Researcher: The target is bleomycin resistance protein, with this sequence: MIGRSLGHIVPHMILPVADMAAAMAFYRGLGFDVEAHSDTYAWVRHRGHEILHLDLVPELDTATNPVTGYLHVRDADAWHREWADQPTLTPIVDQPWDMREFTLTDPSGNTLRVGHNR

The starting minibinder is: SNLTIDKGLVKLQMQFLLEAIDDEDVGDEVVSLLEQILATDDEDEAIALLKKVNKTLKNHYGDDDDFLVNQIWSVANNIGVAKIDVLRAEKAAQ

Predicted structure:
């Protein structure tokens, strides 16, 4: 009863970022809609859906940032071609867990793993 | 690299999978497999289990491109790959 009236839960990744302006520019450069909520928090959207949030963490050690997000997409090859000019883009590969995926890394050291089931 | 698994986050992600997957048996299977991934110290076993997760999702969802379905795939693979990365980092540190 209570669960039905409260609706569904949809989790969002929150990525720590060392420099909000650089992070927003990076995700806009990937083609996402990026909206500042405040000086320390931003929303990243694709086709009207929030796919992740950015949170300013000025003390973040970007060289050792372990944060990884996974973005499942319909066609990872199409996204890989779209982002071909990104310097941190890795080759797309077929993984032994039946995902075809690649990664790219934002200026704060967050790794985005992008893939689809083949 | 000091890779670790955030157990609190994983608990929320598992709860999301149970609530979001629209077939109770499919949801229970996915979560059970992911729990086995988190419990093993064997990289090859973790990979085989994640492959089973992805076959279970493929059998149920096919090529469905709905936002919620993509979130389900994303959360499940985030958990599985994070564990595989931890196991690889531990092996590399030996």
């Amino acid at each position: 009863m209570i669960g039905r009236s409260l609706g569904h839960i949809v989790p969002h990744m929150i990525l720590p970022v060392a420099d909000m302006a650089a992070a927003m520019a990076f995700y806009r450069g990937l083609g996402f809609d990026v909206e500042a909520h405040s000086d320390t928090y931003a929303w990243v959207r694709h086709r009207g859906h929030e796919i992740l949030h950015l949170d300013l963490v000025p003390e973040l050690d970007t060289a050792t940032n372990p944060v990884t997000g996974y973005l499942h997409v319909r066609d990872a090859d199409a996204w890989h071609r779209e982002w071909a000019d990104q310097p941190t883009l890795t080759p797309i590969v077929d993984q032994p867990w039946d995902m075809r995926e690649f990664t790219l890394t934002d200026p704060s050291g967050n790794t985005l793993r992008v893939g689809h089931n083949r | 690299s000091n890779l670790t698994i955030d157990k609190g986050l994983v608990k929320l992600q598992m709860q999301f999978l149970l609530e979001a997957i629209d077939d109770e048996d499919v949801g229970d299977e996915v979560v059970s497999l992911l729990e086995q991934i988190l419990a093993t110290d064997d990289e090859d076993e973790a990979i085989a289990l994640l492959k089973k997760v992805n076959k279970t999702l493929k059998n149920h969802y096919g090529d469905d491109d709905d936002f919620l379905v993509n979130q389900i795939w994303s959360v499940a693979n985030n958990i599985g790959v994070a564990k595989i990365d931890v196991l690889r980092a531990e092996k590399a540190a030996q």

Modeller: All the structures and changes in binding discussed here are predictions, not measurements.

Researcher: Would F16I, in the binder's first helix, count as an affinity-maturing mutation?

Modeller: No, predicted affinity stays flat. Phe16 rests against the target's Ile9, Val10 and Pro11, and the smaller isoleucine loses Val10. The binder's Phe67 picks up that contact while its Gln71 and Val75 settle against Pro11, which may compensate. The starting design remains the running best.

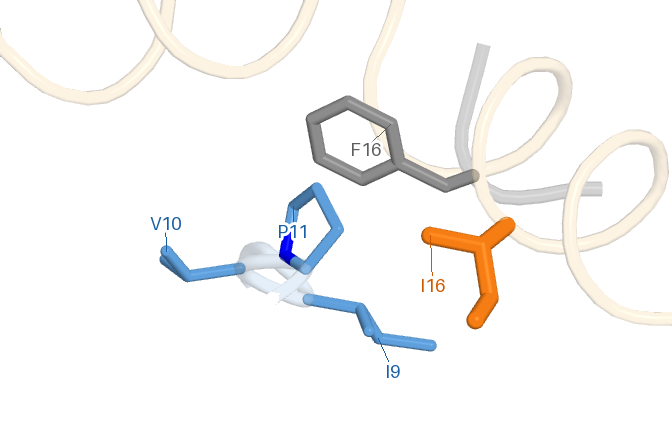
F16I is shown with the old side chain in gray, the new one in orange, and the target's Ile9, Val10 and Pro11 in blue. Throughout, dashed lines are the polar contacts of just the one model drawn; the description keeps to bonds found in a majority of the models.

Researcher: What happens to binding if we go with F67Y, in helix 4?

Modeller: It is predicted to be roughly unchanged, so Phe67 stays. Tyrosine keeps the ring's contact with the target's His49, reaches its Val10 and hydrogen-bonds to its Glu50 backbone. That bond may only repay the cost of taking the hydroxyl out of water.

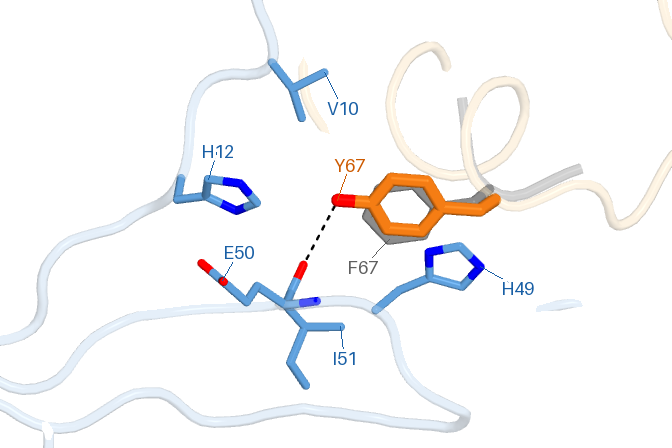
F67Y is shown with the target's Val10, His49 and Glu50.

Researcher: What consequence does I47P, in helix 3, have for binding?

Modeller: Essentially none is predicted, and it is not kept. Ile47 lies against the target's Pro96 and Trp97, whereas proline touches only Trp97. Elsewhere, the binder's Glu19 meets the target's Ile2, and the binder's Lys58 leaves the target's Asn117.

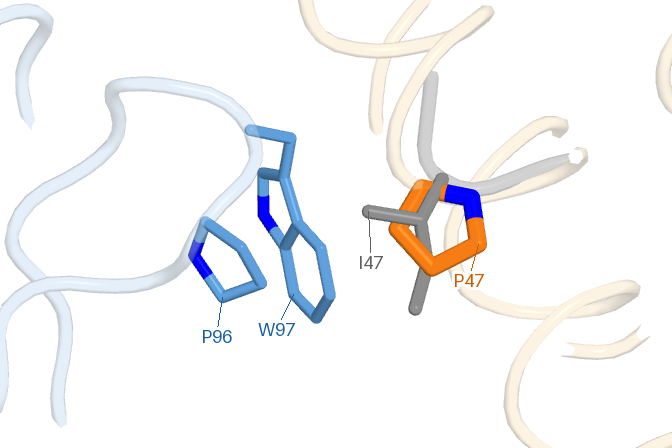
I47P is shown beside the target's Pro96 and Trp97.

Researcher: Is the I47L variant worse at binding than the running best?

Modeller: Yes, it is predicted to be worse, so Ile47 stays. Leucine still touches the target's Pro96 and Trp97, and the binder's Lys51 even gains a salt bridge to the target's Asp98. The contacts don't explain this loss.

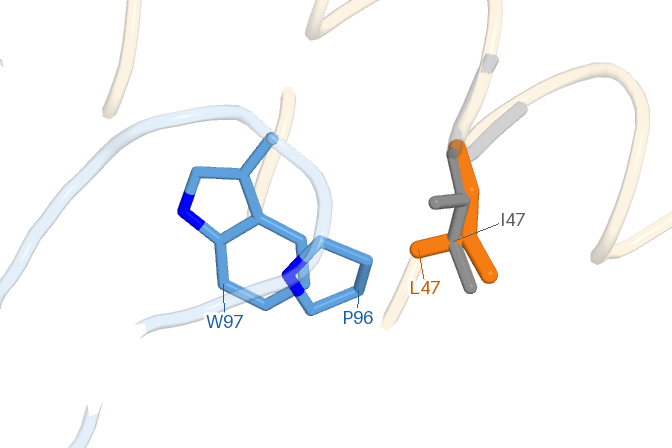
I47L is shown beside the target's Pro96 and Trp97.

Researcher: Tell me whether the N70H variant, in helix 4, gains or loses affinity.

Modeller: It gains predicted affinity and becomes the running best. Asn70 hydrogen-bonds to the target's His72. Histidine bonds to both the side chain and backbone of His72, and leans against the target's Val73 and Arg74. A ring that combines hydrogen bonding with a broader surface probably suits this spot, although the binder's Lys58 loses touch with the target's Asn117.

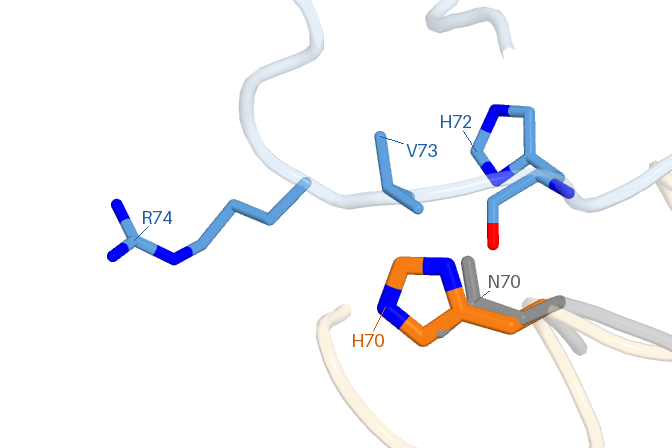
N70H is shown with the target's His72, Val73 and Arg74.

Researcher: Does S74F, a turn further along helix 4, make the binder stick better?

Modeller: No, it makes predicted binding far worse and is dropped. Ser74 hydrogen-bonds to the backbone of the target's His72. Phenylalanine gives that up for contact with the target's Met13 and Tyr70, and the binder's Asn77 comes away from that tyrosine. A site so close to the target's backbone probably needs a small, polar side chain.

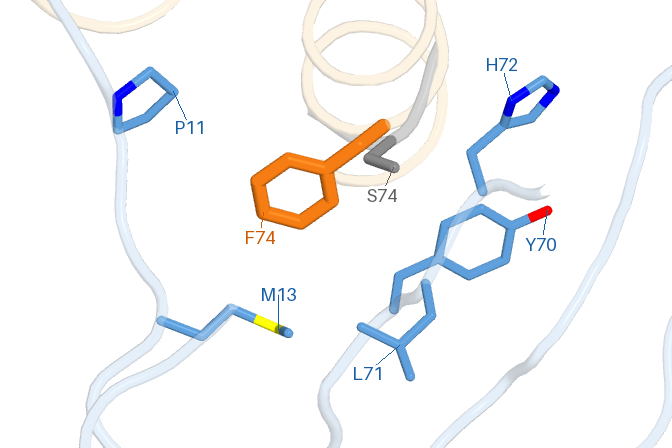
S74F is shown with the target's Met13, Tyr70 and His72.

Researcher: Would V81P, also in helix 4, mature affinity?

Modeller: No, it sharply erodes predicted affinity and is discarded. Val81 touches the target's Trp97 and Arg113, while proline keeps only Trp97. A salt bridge from the binder's Lys55 to the target's Asp98 also goes. Proline lacks a backbone amide hydrogen, so it may disturb the helix too.

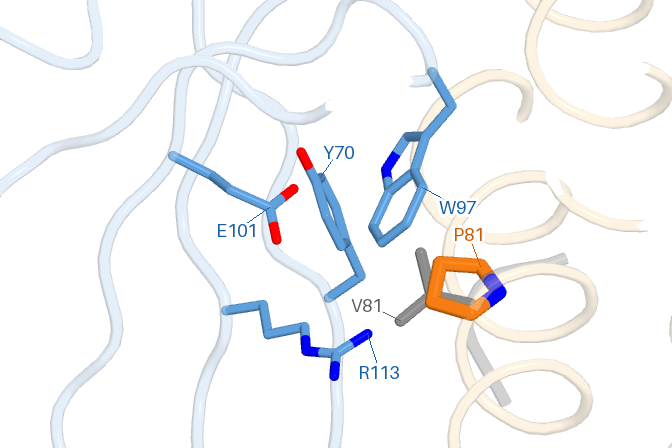
V81P is shown with the target's Trp97 and Arg113.

Researcher: What happens if we go with H70T?

Modeller: Predicted binding gets weaker, so the binder keeps His70. Threonine touches the target's His72 without hydrogen-bonding to it, and loses the target's Val73 and Arg74. It seems too short to do histidine's job, even with the binder's Lys58 back against the target's Asn117.

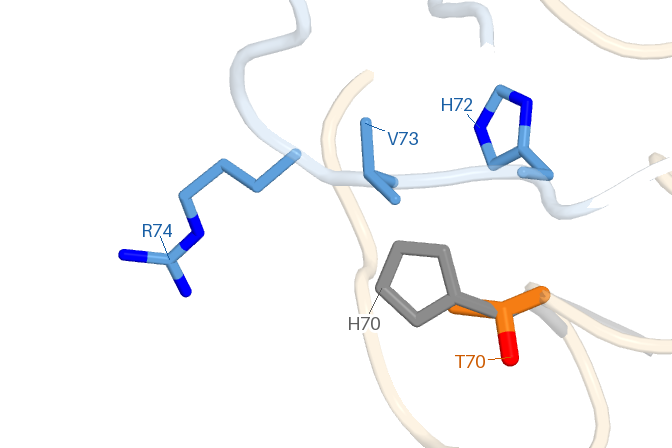
H70T is shown with the target's His72, Val73 and Arg74.

Researcher: What consequence does F67N have for binding?

Modeller: Modelled binding is about the same, and Phe67 stays. Asparagine touches the target's His49 as phenylalanine does, though the binder's Phe16 slips off the target's Ile9. With tyrosine also neutral, this position looks tolerant and seems not to need a ring.

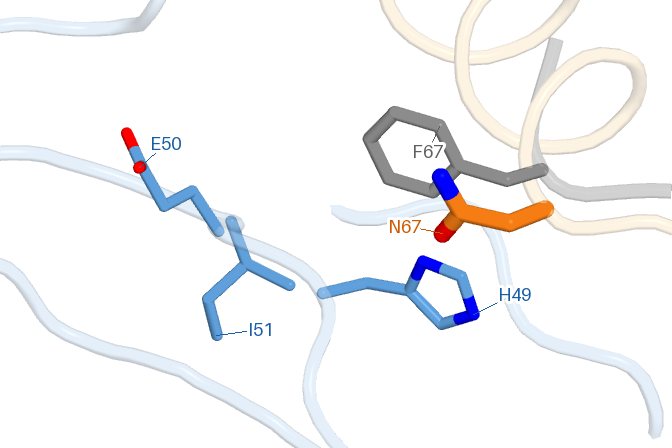
F67N is shown with the target's His49, Glu50 and Ile51.

Researcher: Is the N2D variant, in the binder's N-terminal loop, worse than the running best?

Modeller: No, it is predicted to be equivalent, and is not carried forward. Neither residue makes lasting contact with the target, so the added negative charge has no evident partner.

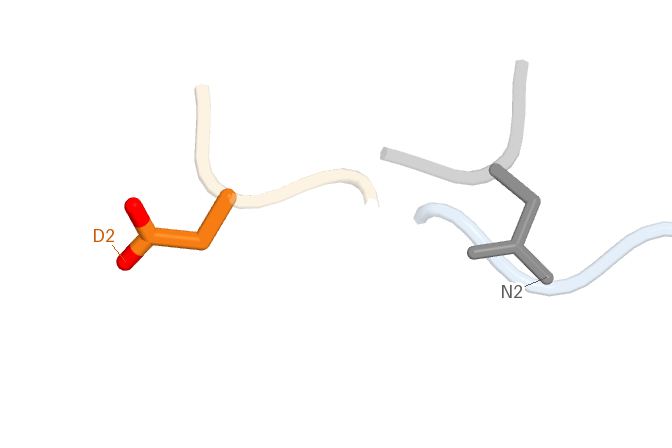
N2D is shown with the old binder laid onto the new pose and no target residue near enough to draw.

Researcher: Tell me whether the V81L variant gains or loses affinity.

Modeller: It gains affinity in the prediction, and Leu81 joins His70 in the running best. Leucine keeps valine's contacts with the target's Trp97 and Arg113 and extends to its Tyr70. Greater hydrophobic reach, and perhaps leucine's preference for helices, apparently outweigh the binder's Phe16 and Ile84 parting from the target's Ile9 and Trp97, respectively.

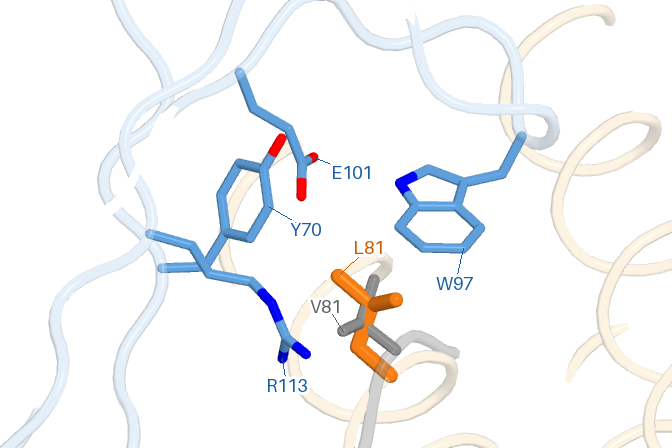
V81L is shown with the target's Tyr70, Trp97 and Arg113.

Researcher: Does D63S, in the loop before helix 4, make the binder stick better?

Modeller: No, computed binding stays roughly where it is, so Asp63 remains. The aspartate only grazes the target's Asn117, and serine holds no contact, so there seems little to lose. The binder's Phe16 regains the target's Ile9 without apparent benefit.

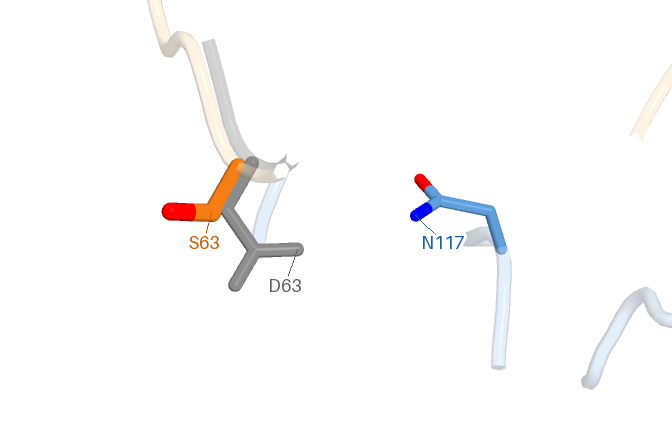
D63S is shown near the target's Asn117.

Researcher: Would K58E, in helix 3, be an affinity-maturing mutation?

Modeller: No, predicted affinity stays level, and it is not kept. Lys58 just brushes the target's Asn117 and Arg118. Glutamate hydrogen-bonds to Asn117, as does the backbone of the binder's Gly62. These bonds may merely replace bonds to water.

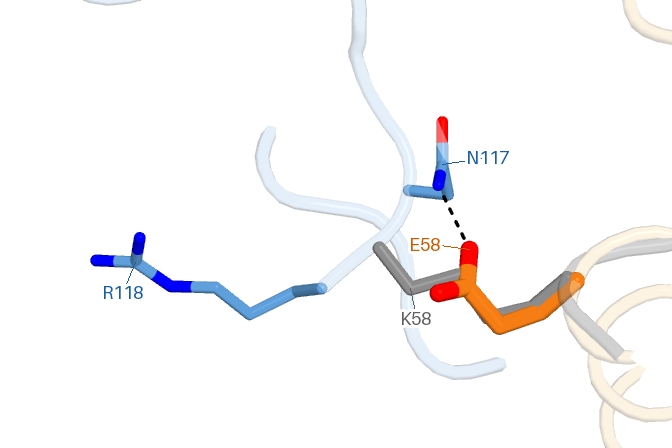
K58E is shown with the target's Asn117 and Arg118.

Researcher: What happens with S74F now that the binder carries Leu81?

Modeller: Predicted binding again gets far weaker, so Ser74 stays. Here serine touches the target's Tyr70 and hydrogen-bonds to the backbones of Tyr70 and His72. Phenylalanine lies against the target's Met13 and Tyr70 but cannot make those bonds. Gains elsewhere, including a bond from the binder's Gln71 to the target's Pro11 backbone, do not rescue it.

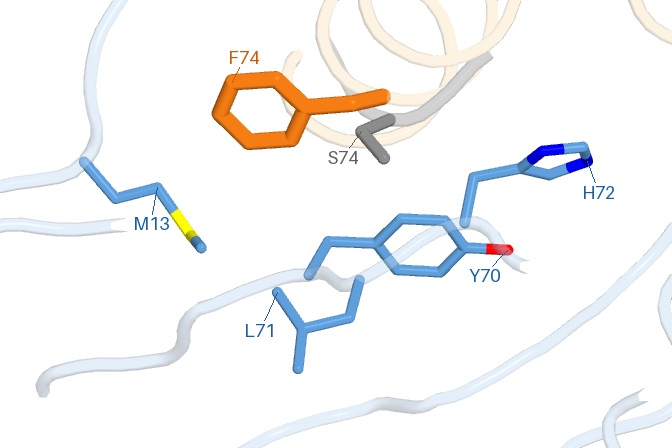
S74F is shown with the target's Met13, Tyr70, Leu71 and His72.

Researcher: What consequence does N54K, in helix 3, have?

Modeller: Binding is expected to become much weaker, so Asn54 is retained. Asparagine hydrogen-bonds to the backbone of the target's Trp97 and touches its Met99. The longer lysine contacts the target's Asp98, Met99 and Asn117, and bonds to its Arg118 backbone instead. That bond at the chain's end is probably a poor substitute for holding the Trp97 loop.

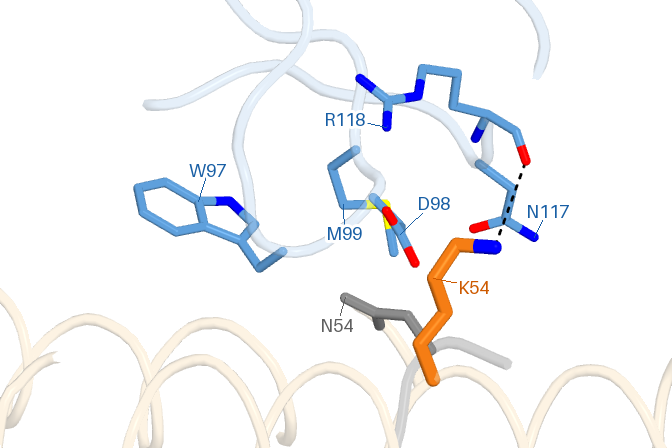
N54K is shown with the target's Trp97, Asp98, Met99, Asn117 and Arg118.

Researcher: Is the L81A variant worse at binding than the running best?

Modeller: Yes, it is predicted to be worse, and Leu81 stays. Alanine keeps the target's Arg113 but loses its Tyr70 and Trp97. The binder's Asn78 and Ile84 pick up those rings, yet apparently cannot replace leucine's hydrophobic bulk.

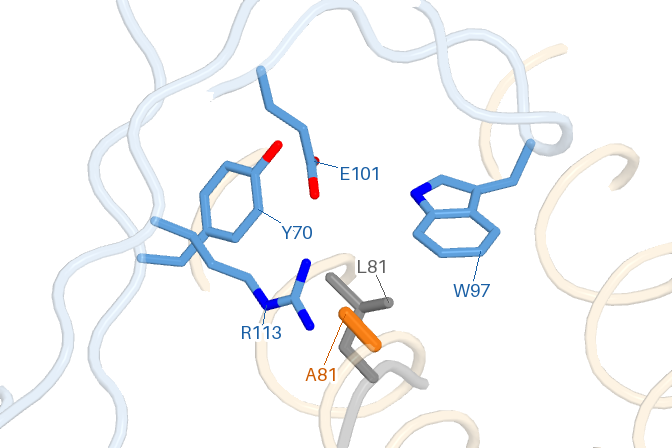
L81A is shown with the target's Tyr70, Trp97 and Arg113.

Researcher: Tell me whether the H70F variant gains or loses affinity.

Modeller: It loses a great deal of predicted affinity and is dropped. Like histidine, phenylalanine touches the target's His72, Val73 and Arg74, but it cannot hydrogen-bond to His72. The binder's Ser74 also loses its bond to the target's Tyr70 backbone, and new contacts elsewhere do not make up the difference. This suggests that histidine's polar nitrogens matter, beyond its shape.

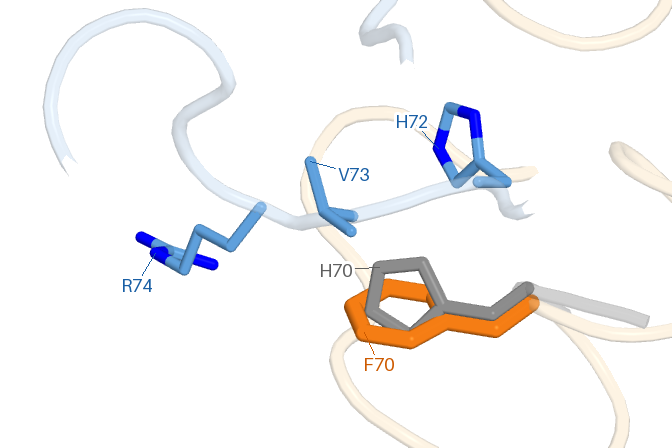
H70F is shown with the target's His72, Val73 and Arg74.

Researcher: Does V75L, in helix 4, make the binder stick better?

Modeller: No, modelled binding hardly moves, so Val75 stays. Either side chain only skims the target's Pro11. The binder's Asn78 gains contact with the target's Gly69 and Tyr70, to no evident advantage.

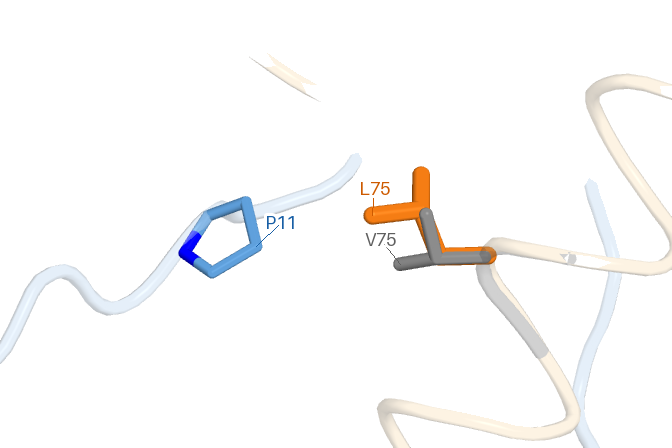
V75L is shown near the target's Pro11.

Researcher: Would R88K, further along helix 4, count as affinity-maturing?

Modeller: No, predicted affinity stays flat, and Arg88 remains. Arginine lies against the target's Trp97, whereas lysine finds no lasting partner, so that contact appears dispensable.

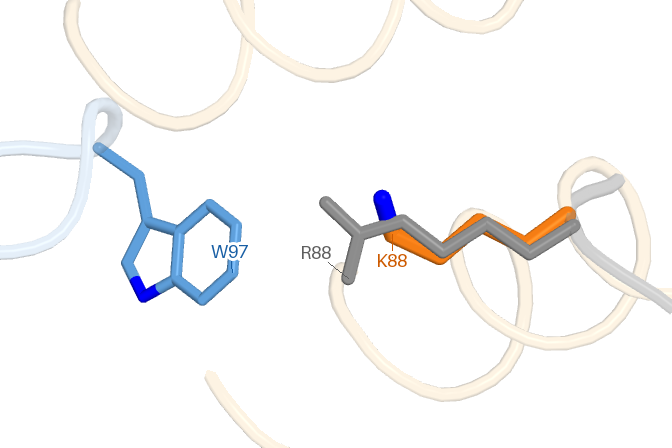
R88K is shown near the target's Trp97.

Researcher: Which design is best overall?

Modeller: The one carrying N70H and V81L. It is predicted to bind far better than the starting design, and its interface is modelled with confidence. Its sequence is: SNLTIDKGLVKLQMQFLLEAIDDEDVGDEVVSLLEQILATDDEDEAIALLKKVNKTLKNHYGDDDDFLVHQIWSVANNIGLAKIDVLRAEKAAQ

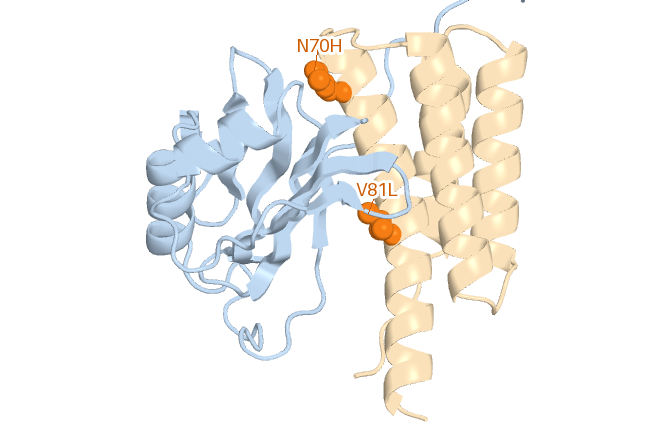
The whole final complex is shown with the target in pale blue, the binder in pale orange, and the side chains that differ from the start as orange spheres.

Researcher: What does this target want from a binder?

Modeller: The predictions favor a helix that hydrogen-bonds to the target strand bearing Tyr70 and His72. At binder position 70, histidine does best of the residues tried, offering both polar bonds and a ring. At binder position 74, they favor a small serine that bonds to the strand's backbone. At binder position 81, leucine does best, spanning the target's Tyr70, Trp97 and Arg113. From helix 3, the binder's Asn54 appears to anchor the backbone of the target's Trp97.

Around these, the binder's Ile47, Leu50 and Lys51 contact the target's Trp97, the binder's Trp73 and Asn77 meet the target's Met99, and the binder's Asp85 forms a salt bridge with the target's Arg113. Of that group only Ile47 is varied, and it tolerates proline but not leucine.

The predictions argue against phenylalanine at binder positions 70 and 74, threonine at 70, lysine at 54, and proline or alanine at 81. The mutations at binder positions 2, 16, 58, 63, 67, 75 and 88 make little predicted difference, even when they add hydrogen bonds. What the predictions favor is reaching more of the target from positions 70 and 81 while preserving the hydrogen bonds made by binder residues 54, 70 and 74.